An isoleucine on a loop of bacterial methylmalonyl-CoA epimerase offers a nonpolar foothold amid lysines, arginines and histidines. This enzyme is our target, and the binder is a nanobody.

Target sequence: MVKKVDHIAIAVKDIEQATTFYKQLGLDVSAVEEVPDQKVRVAFIPIGETHIELVEPMSKDSPISAFLEKRGEGLHHICLETDQIDHTVEHLQEQGVRMIDKSPRTGSRQTRIAFVHPKANAGVLTELVEHPDDKQSH

Starting binder sequence: EVQLVESGGGLVQTGGSLRLSCTASGSILNFIFMGWYRQVPGTQYELVAGIINPVGTSYEDSVKGRFTISRDNAKNTLYLQMNSLKPEDTGMYYCAGILTKNLDDSWGQGTQVTVSS

Structure prediction before any mutation:
Amino acid sequence: MVKKVDHIAIAVKDIEQATTFYKQLGLDVSAVEEVPDQKVRVAFIPIGETHIELVEPMSKDSPISAFLEKRGEGLHHICLETDQIDHTVEHLQEQGVRMIDKSPRTGSRQTRIAFVHPKANAGVLTELVEHPDDKQSH
Amino acid sequence: EVQLVESGGGLVQTGGSLRLSCTASGSILNFIFMGWYRQVPGTQYELVAGIINPVGTSYEDSVKGRFTISRDNAKNTLYLQMNSLKPEDTGMYYCAGILTKNLDDSWGQGTQVTVSS
């Protein structure tokens, strides 16, 4: 069962310019972090139990530079949290949903993840995530 | 129209290593997703490792810690470094991706990996 939006990632040309709108709404914006492996800079904007990620390319050879060239600034992907990723993925496949992942796999920080093909959701790359529980698992 | 060509498959003994390469006819930065799939004859395709730009990399549980996906943007090449190979890793390995512009799938022709006991 999907519980909430985990995060929304937005590709931008300039994080400082893009944060202006969120600051005018009264939201907090994190310090800019570099992610050299992906050749991007990111800033996070927490909103309740979710957050917005602003993603800016570090260089011309970043895949975000290519994204900006081909699609412009805007939504890159959304991530939805489920507490039952195995059931969620199985159910989507039974309903004929195009999946990138036919079964969940290990993501970062011990998460379990699965990607939905963007053509299944109006051109939006959609990630499903199940966060690891603490030691209270049955 | 972007073409993907795999190479680097072959026969290797258990415990050995192989490095698969996937060269694109255009820039690999034009893919929102690229990954390696494998298929044992008579089975479904299994995503082994993937890069979703810029979200990061992910791996099938059975290969985590043994396989590493990477890319060389200047050479427009995606790699799969396969270490500590097991007979269960035997199969046809395909490079595939989803183009950012139109979200079409692109697949290579495959390269055979055979791991002997």

Residues are numbered sequentially along each chain, without an antibody numbering scheme. The isoleucine is target Ile100, met by binder Phe33 in CDR1 and Ile98 in CDR3, while CDR2 lies against target Pro63, His76, His77 and Phe115. All structures and outcomes here come from computation, with nothing measured in an assay. Each round modifies the best design so far, the incumbent.

## Round 1: Y59N/L103P

Assuming the binder acquires Y59N/L103P, the complex is predicted to be far less stable. In the incumbent, CDR2 Tyr59 grazes target Arg105 and Thr106, while CDR3 Leu103 rests on target Pro118, Lys119 and Gly123. The variant cannot be placed reliably. Proline may distort CDR3, but either substitution could be responsible.

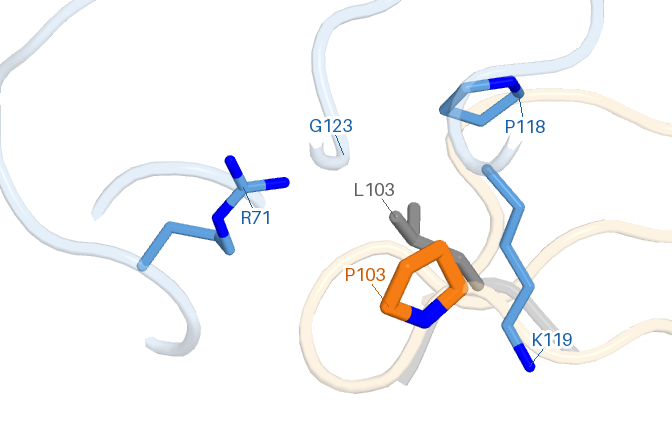
L103P near target Arg71, Pro118, Lys119 and Gly123, with the old side chain gray, the new one orange and target residues blue. Only one of the repeated predictions is pictured each time, with dashes for its possible hydrogen bonds; only those that persist from model to model count as bonds in the text.

## Round 2: V55I/D104S

When V55I/D104S is applied, predicted binding stays about the same. CDR2 Ile55 meets target His77 and Phe115 as valine did, while CDR3 Ser104 gives up aspartate's salt bridge to target Lys119. The bridge may be dispensable, or its loss may be offset. Neither substitution is kept.

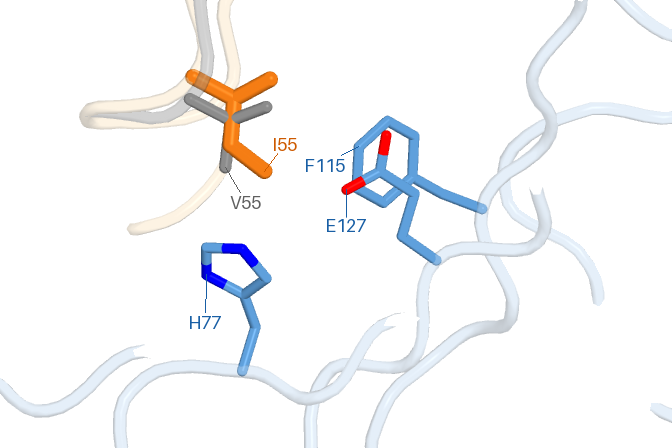
V55I beside target His77, Phe115 and Glu127.

## Round 3: I32L/D105L

I32L/D105L, compared with the incumbent, is predicted to reduce affinity. CDR1 Ile32 fits against target His76 and Leu125, and CDR3 Asp105 pairs with target Arg98 and hydrogen-bonds to His117. Leucine cannot supply those polar interactions, a plausible cost, though no dependable structure emerges to confirm it.

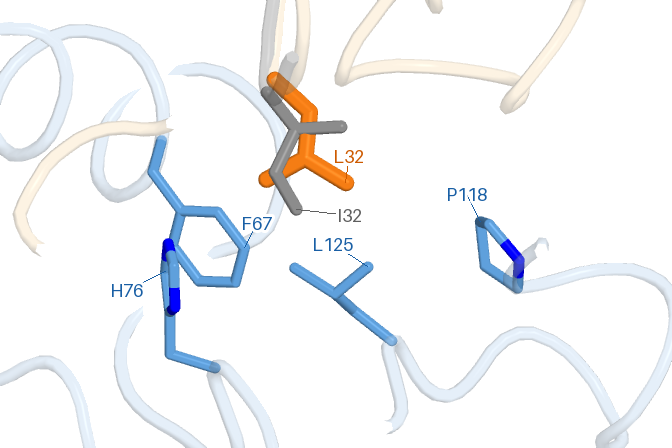
I32L among target Phe67, His76, Pro118 and Leu125.

## Round 4: P54G/V55I

With P54G/V55I in CDR2, the modelled complex becomes more stable. Gly54 only skims target His76, where proline sat snugly, and Ile55 now reaches His76 as well as His77 and Phe115. Glycine's flexibility may let the larger neighbor settle in, though neither substitution is tested alone. Both enter the incumbent.

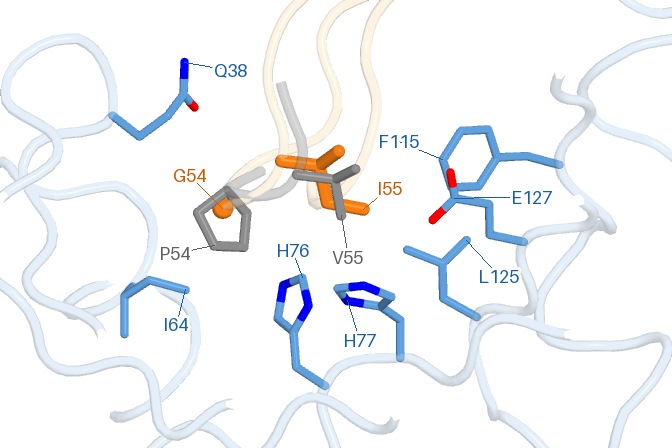
P54G/V55I with target Gln38, Ile64, His76, His77 and Phe115.

## Round 5: G54T/K101D

When G54T/K101D is applied, binding is expected to weaken. Thr54 presses against target Val55 and Ile64, and CDR3 Asp101 lies closer against target Lys70 than lysine did. Yet binder Asn53 loses its backbone hydrogen bond to target His76, suggesting that the added side chain displaces CDR2.

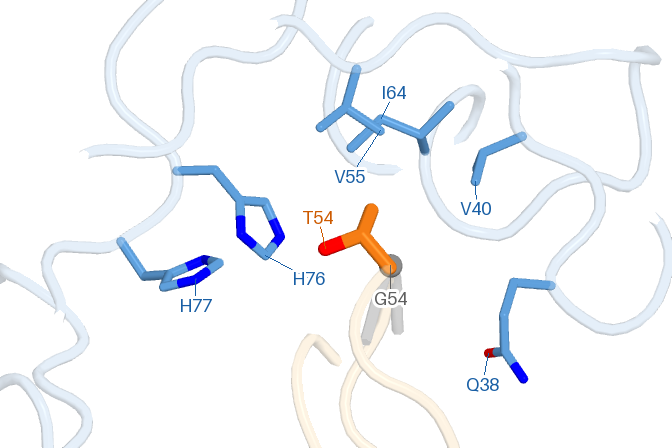
G54T facing target Gln38, Val55, Ile64 and His76.

## Round 6: L103N

L103N is predicted to enhance affinity over the incumbent. In CDR3, asparagine retains leucine's contact with target Pro118 and Lys119, leaves Gly123, and adds a hydrogen bond to Arg71. A polar amide plausibly suits these charged surroundings better than a hydrocarbon. The substitution is carried forward.

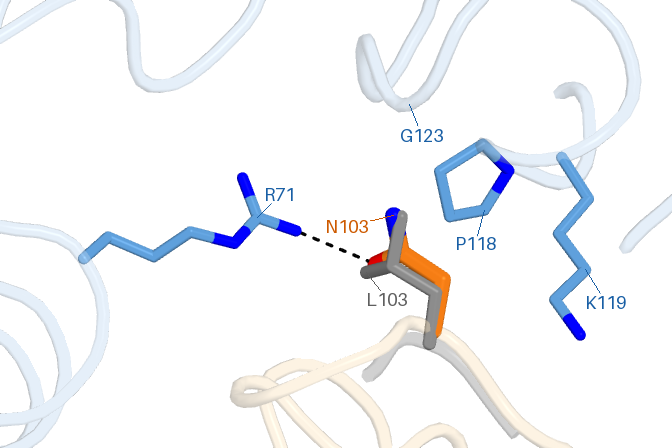
L103N beside target Arg71, Pro118, Lys119 and Gly123.

## Round 7: N53H/N103S

Assuming the binder acquires N53H/N103S, the complex should be far less stable. CDR2 His53 preserves asparagine's contacts with target Pro63 and His76. Ser103 drops the hydrogen bond to target Arg71, and framework Tyr37 loses one to the backbone of target Ile100. Histidine's bulk or serine's shorter reach could be to blame.

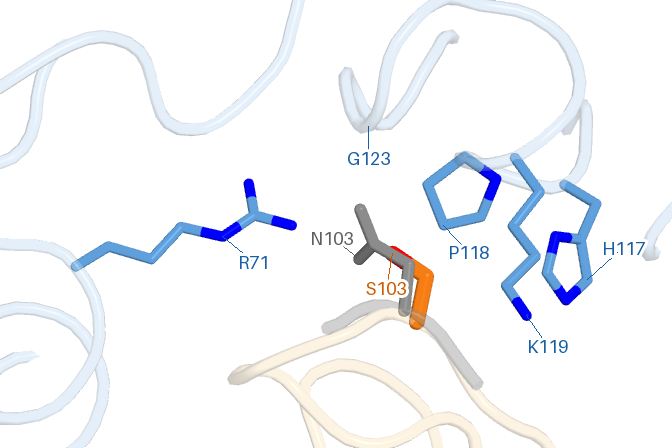
N103S near target Arg71, His117, Pro118 and Lys119.

## Round 8: S58Y

When S58Y is applied, modelled binding is essentially unchanged. CDR2 position 58 trades contact with target Arg105, including a hydrogen bond, for an aromatic ring against Ile113 and Phe115. Binder Asn103 also loses its bond to target Arg71. Gains and losses appear to balance, and the incumbent stays.

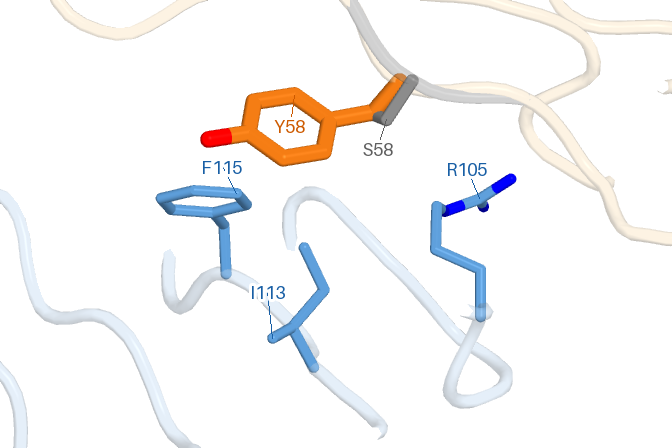
S58Y with target Arg105, Ile113 and Phe115.

## Round 9: S58N

S58N is predicted to preserve the incumbent's affinity. Asparagine stays against target Arg105 without serine's hydrogen bond, and framework Leu47 gains contact with target Ile100. The bond at position 58 seems to matter little. Serine remains.

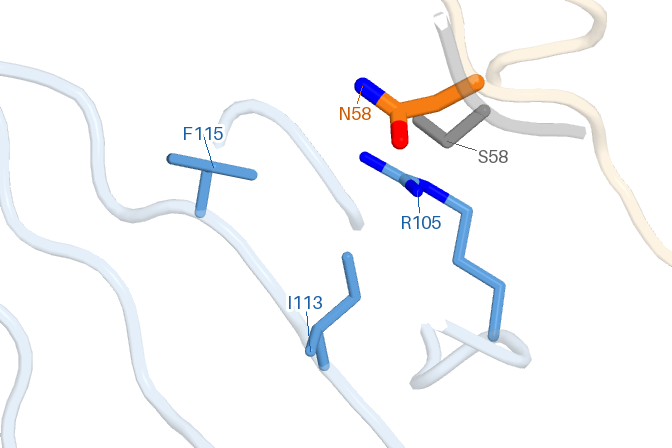
S58N with target Arg105, Ile113 and Phe115.

## Round 10: T100S

With T100S, the computed complex is less stable. CDR3 Thr100 nestles against target Phe67, Lys70 and Arg71, its backbone hydrogen-bonding to Arg71. Serine, a methyl group smaller, merely brushes Arg71, and binder Asn103 loses its bond there too. A branched side chain probably helps seat the loop on this helix.

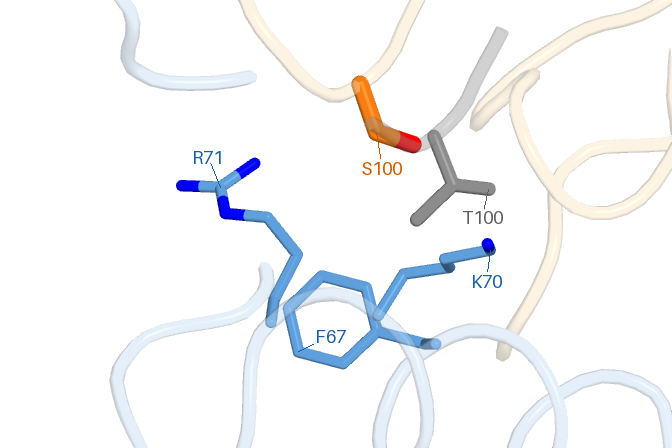
T100S opposite target Phe67, Lys70 and Arg71.

## Round 11: I98K

When I98K is applied, binding is expected to weaken greatly. CDR3 Ile98 sits among target Ile100, His117 and Pro118, and the lysine variant has no trustworthy placement. A positive charge is probably costly on this largely nonpolar patch, especially with target Lys119 nearby.

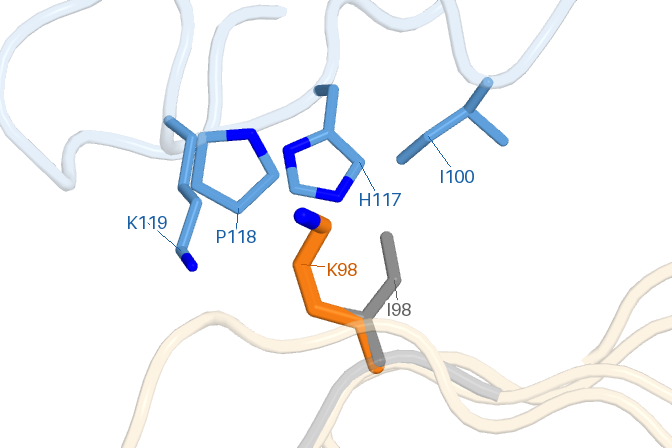
I98K laid onto the earlier design's pose, near target Ile100, His117, Pro118 and Lys119.

## Round 12: F33Y/G54Q

F33Y/G54Q is predicted to reduce affinity sharply. Tyrosine adds a hydroxyl to the ring that meets target Ile100, while glutamine puts a long side chain where glycine skirts target Gln38, Ile64 and His76. Either could disrupt the fit, and the structure is too uncertain to tell.

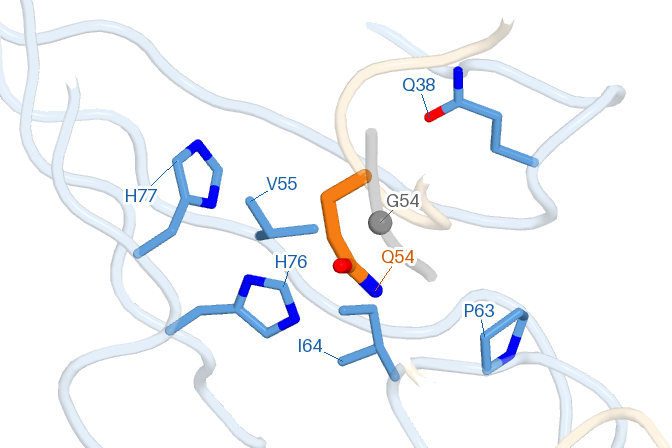
G54Q among target Gln38, Val55, Ile64, His76 and His77.

## Round 13: N53A/S58T

Assuming the binder acquires N53A/S58T, the complex should be more stable. Ala53 keeps contact with target Pro63 and the backbone hydrogen bond to His76, which needs no amide side chain. Thr58 leans on target Arg105 without serine's hydrogen bond, and framework Asn73 regains a bond to the backbone of target Asp61. These modest shifts do not clearly explain the gain. Both substitutions are adopted.

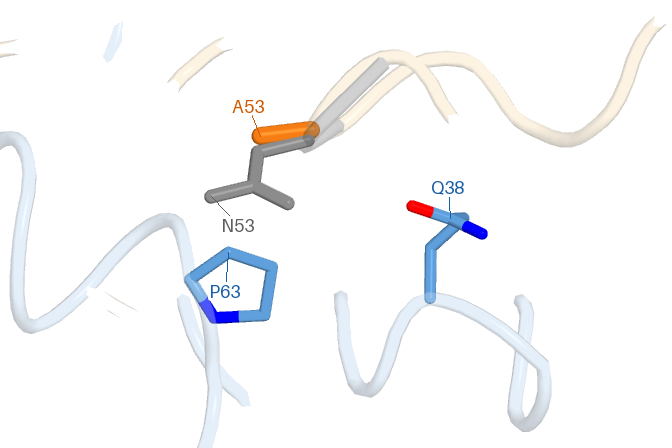
N53A beside target Gln38 and Pro63.

## Round 14: G54E/N102S

When G54E/N102S is applied, predicted binding weakens substantially. The incumbent's Gly54 backbone hydrogen-bonds to target Gln38. Glutamate instead bonds to target His77 and touches Val55 and Ile64, but brings its charge close to target Glu53. Repulsion and crowding are likely causes, since CDR3 position 102 hardly engages target Lys119 as either residue.

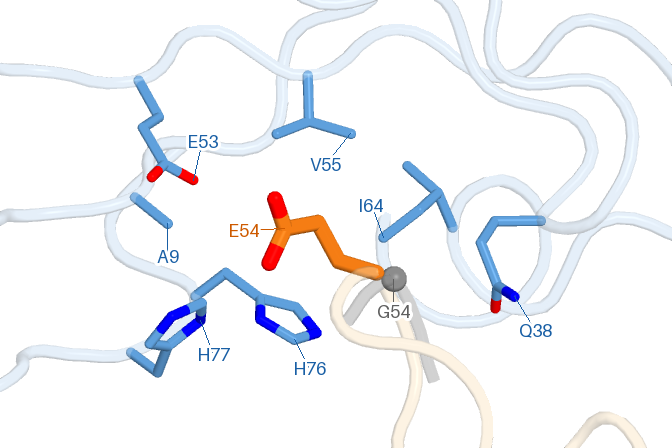
G54E near target Gln38, Glu53, Val55, Ile64 and His77.

## Round 15: T58Y/T100I

T58Y/T100I is predicted to leave affinity about level with the incumbent's. Tyr58 swaps target Arg105 for Ile113 and Phe115. Binder Ile100, branched like threonine, keeps the backbone bond to target Arg71 and spreads from Phe67 onto Ala66 and Lys70. The broader contact brings no evident advantage, and neither substitution is retained.

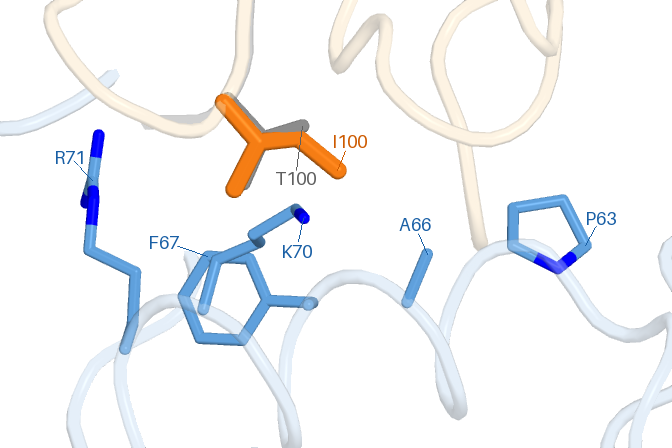
T100I against target Ala66, Phe67, Lys70 and Arg71.

## Round 16: G54H

With G54H, the modelled complex is less stable. Histidine touches target Gln38, Val40, Val55 and Ile64, but glycine's backbone bond to Gln38 disappears. Binder Ala53 loses its hold on target Pro63 and His76, and binder Tyr37 its bond to target Ile100. This lone substitution suggests that bulk here pushes CDR2 out of position.

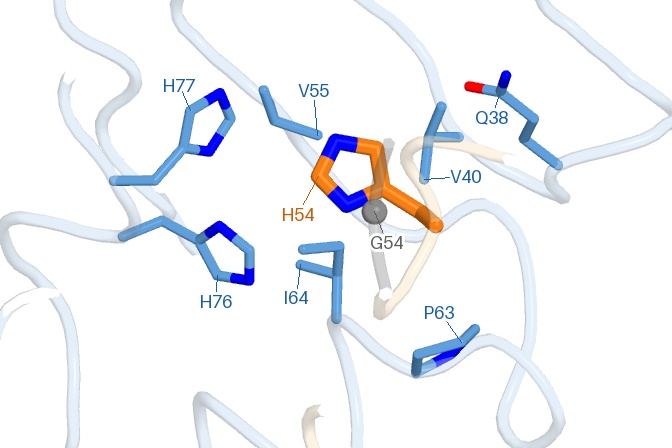
G54H among target Gln38, Val40, Val55, Pro63, Ile64 and His76.

## Round 17: G54S/D105E

When G54S/D105E is applied, binding is expected to weaken greatly. Glu105 keeps aspartate's hydrogen bond to target His117 and lies closer against it. Ser54 touches target Ile64, but the backbone bonds from binder positions 54 and 53 to target Gln38 and His76 vanish. Even serine may be too large, although the longer acid could contribute.

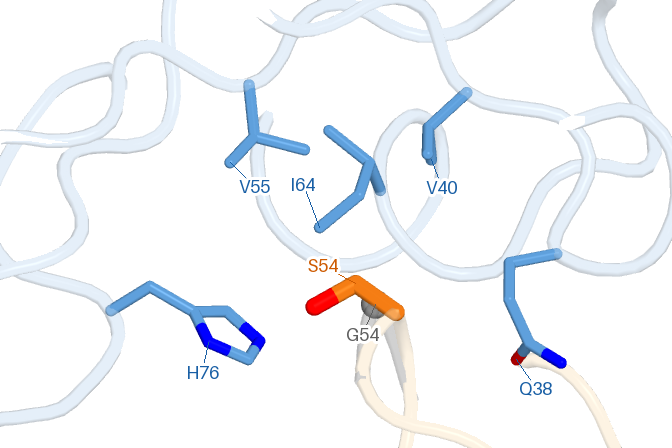
G54S near target Gln38, Val55, Ile64 and His76.

## Round 18: T58Y

T58Y is predicted to preserve the incumbent's affinity. Tyrosine keeps threonine's contact with target Arg105, adds Ile113 and Phe115, and hydrogen-bonds to target Asp101. Again, extra contacts at this position yield no clear benefit, so threonine stays.

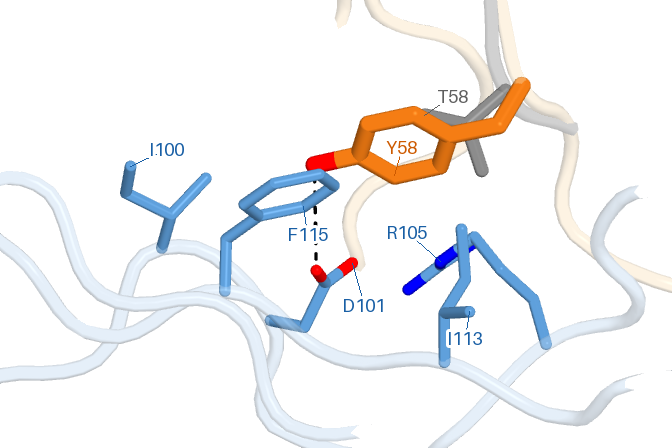
T58Y with target Asp101, Arg105, Ile113 and Phe115.

## What the target wants

The best design is the incumbent from round 13. It carries N53A/P54G/V55I/S58T/L103N, has a confidently modelled interface, and is predicted to bind far better than the starting nanobody.

Final binder sequence: EVQLVESGGGLVQTGGSLRLSCTASGSILNFIFMGWYRQVPGTQYELVAGIIAGIGTTYEDSVKGRFTISRDNAKNTLYLQMNSLKPEDTGMYYCAGILTKNNDDSWGQGTQVTVSS

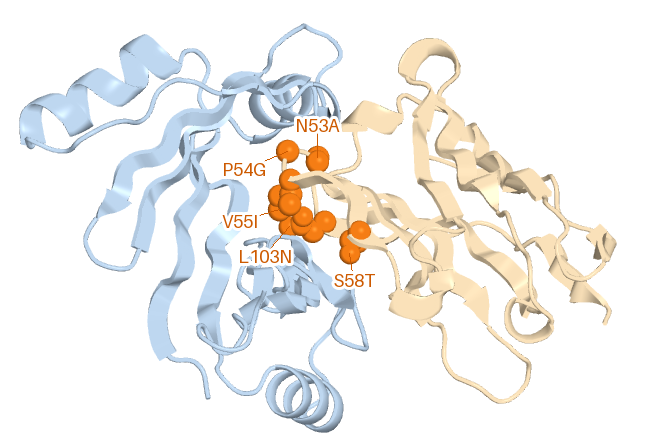
The whole final complex, with the target pale blue, the binder pale orange and side chains that differ from the start as orange spheres.

The predictions favor a compact CDR2: alanine at 53 and glycine at 54, whose backbones bond to target His76 and Gln38, followed by isoleucine against target His77 and Phe115. Every variant replacing Gly54 fares worse, though only histidine is tested alone. Position 58 is permissive, accepting small polar residues or tyrosine.

Around target Ile100, the predictions favor keeping binder Phe33 and Ile98 nonpolar, with framework Tyr37 bonding to the target backbone. In CDR3 they favor a branched residue at 100 against target Phe67 and Arg71, and asparagine at 103 beside target Pro118 and Lys119. Asn103's bond to Arg71 is absent from the final model, so that bond may not be the whole reason. Binder Asp105 remains a reasonable partner for target His117, although its replacements are only tested in pairs.

The predictions argue against lysine at 98, shrinking 100 to serine, and adding a side chain at 54, including an acid near target Glu53. Contacts gained at the expense of backbone hydrogen bonds appear to be a poor trade on this target.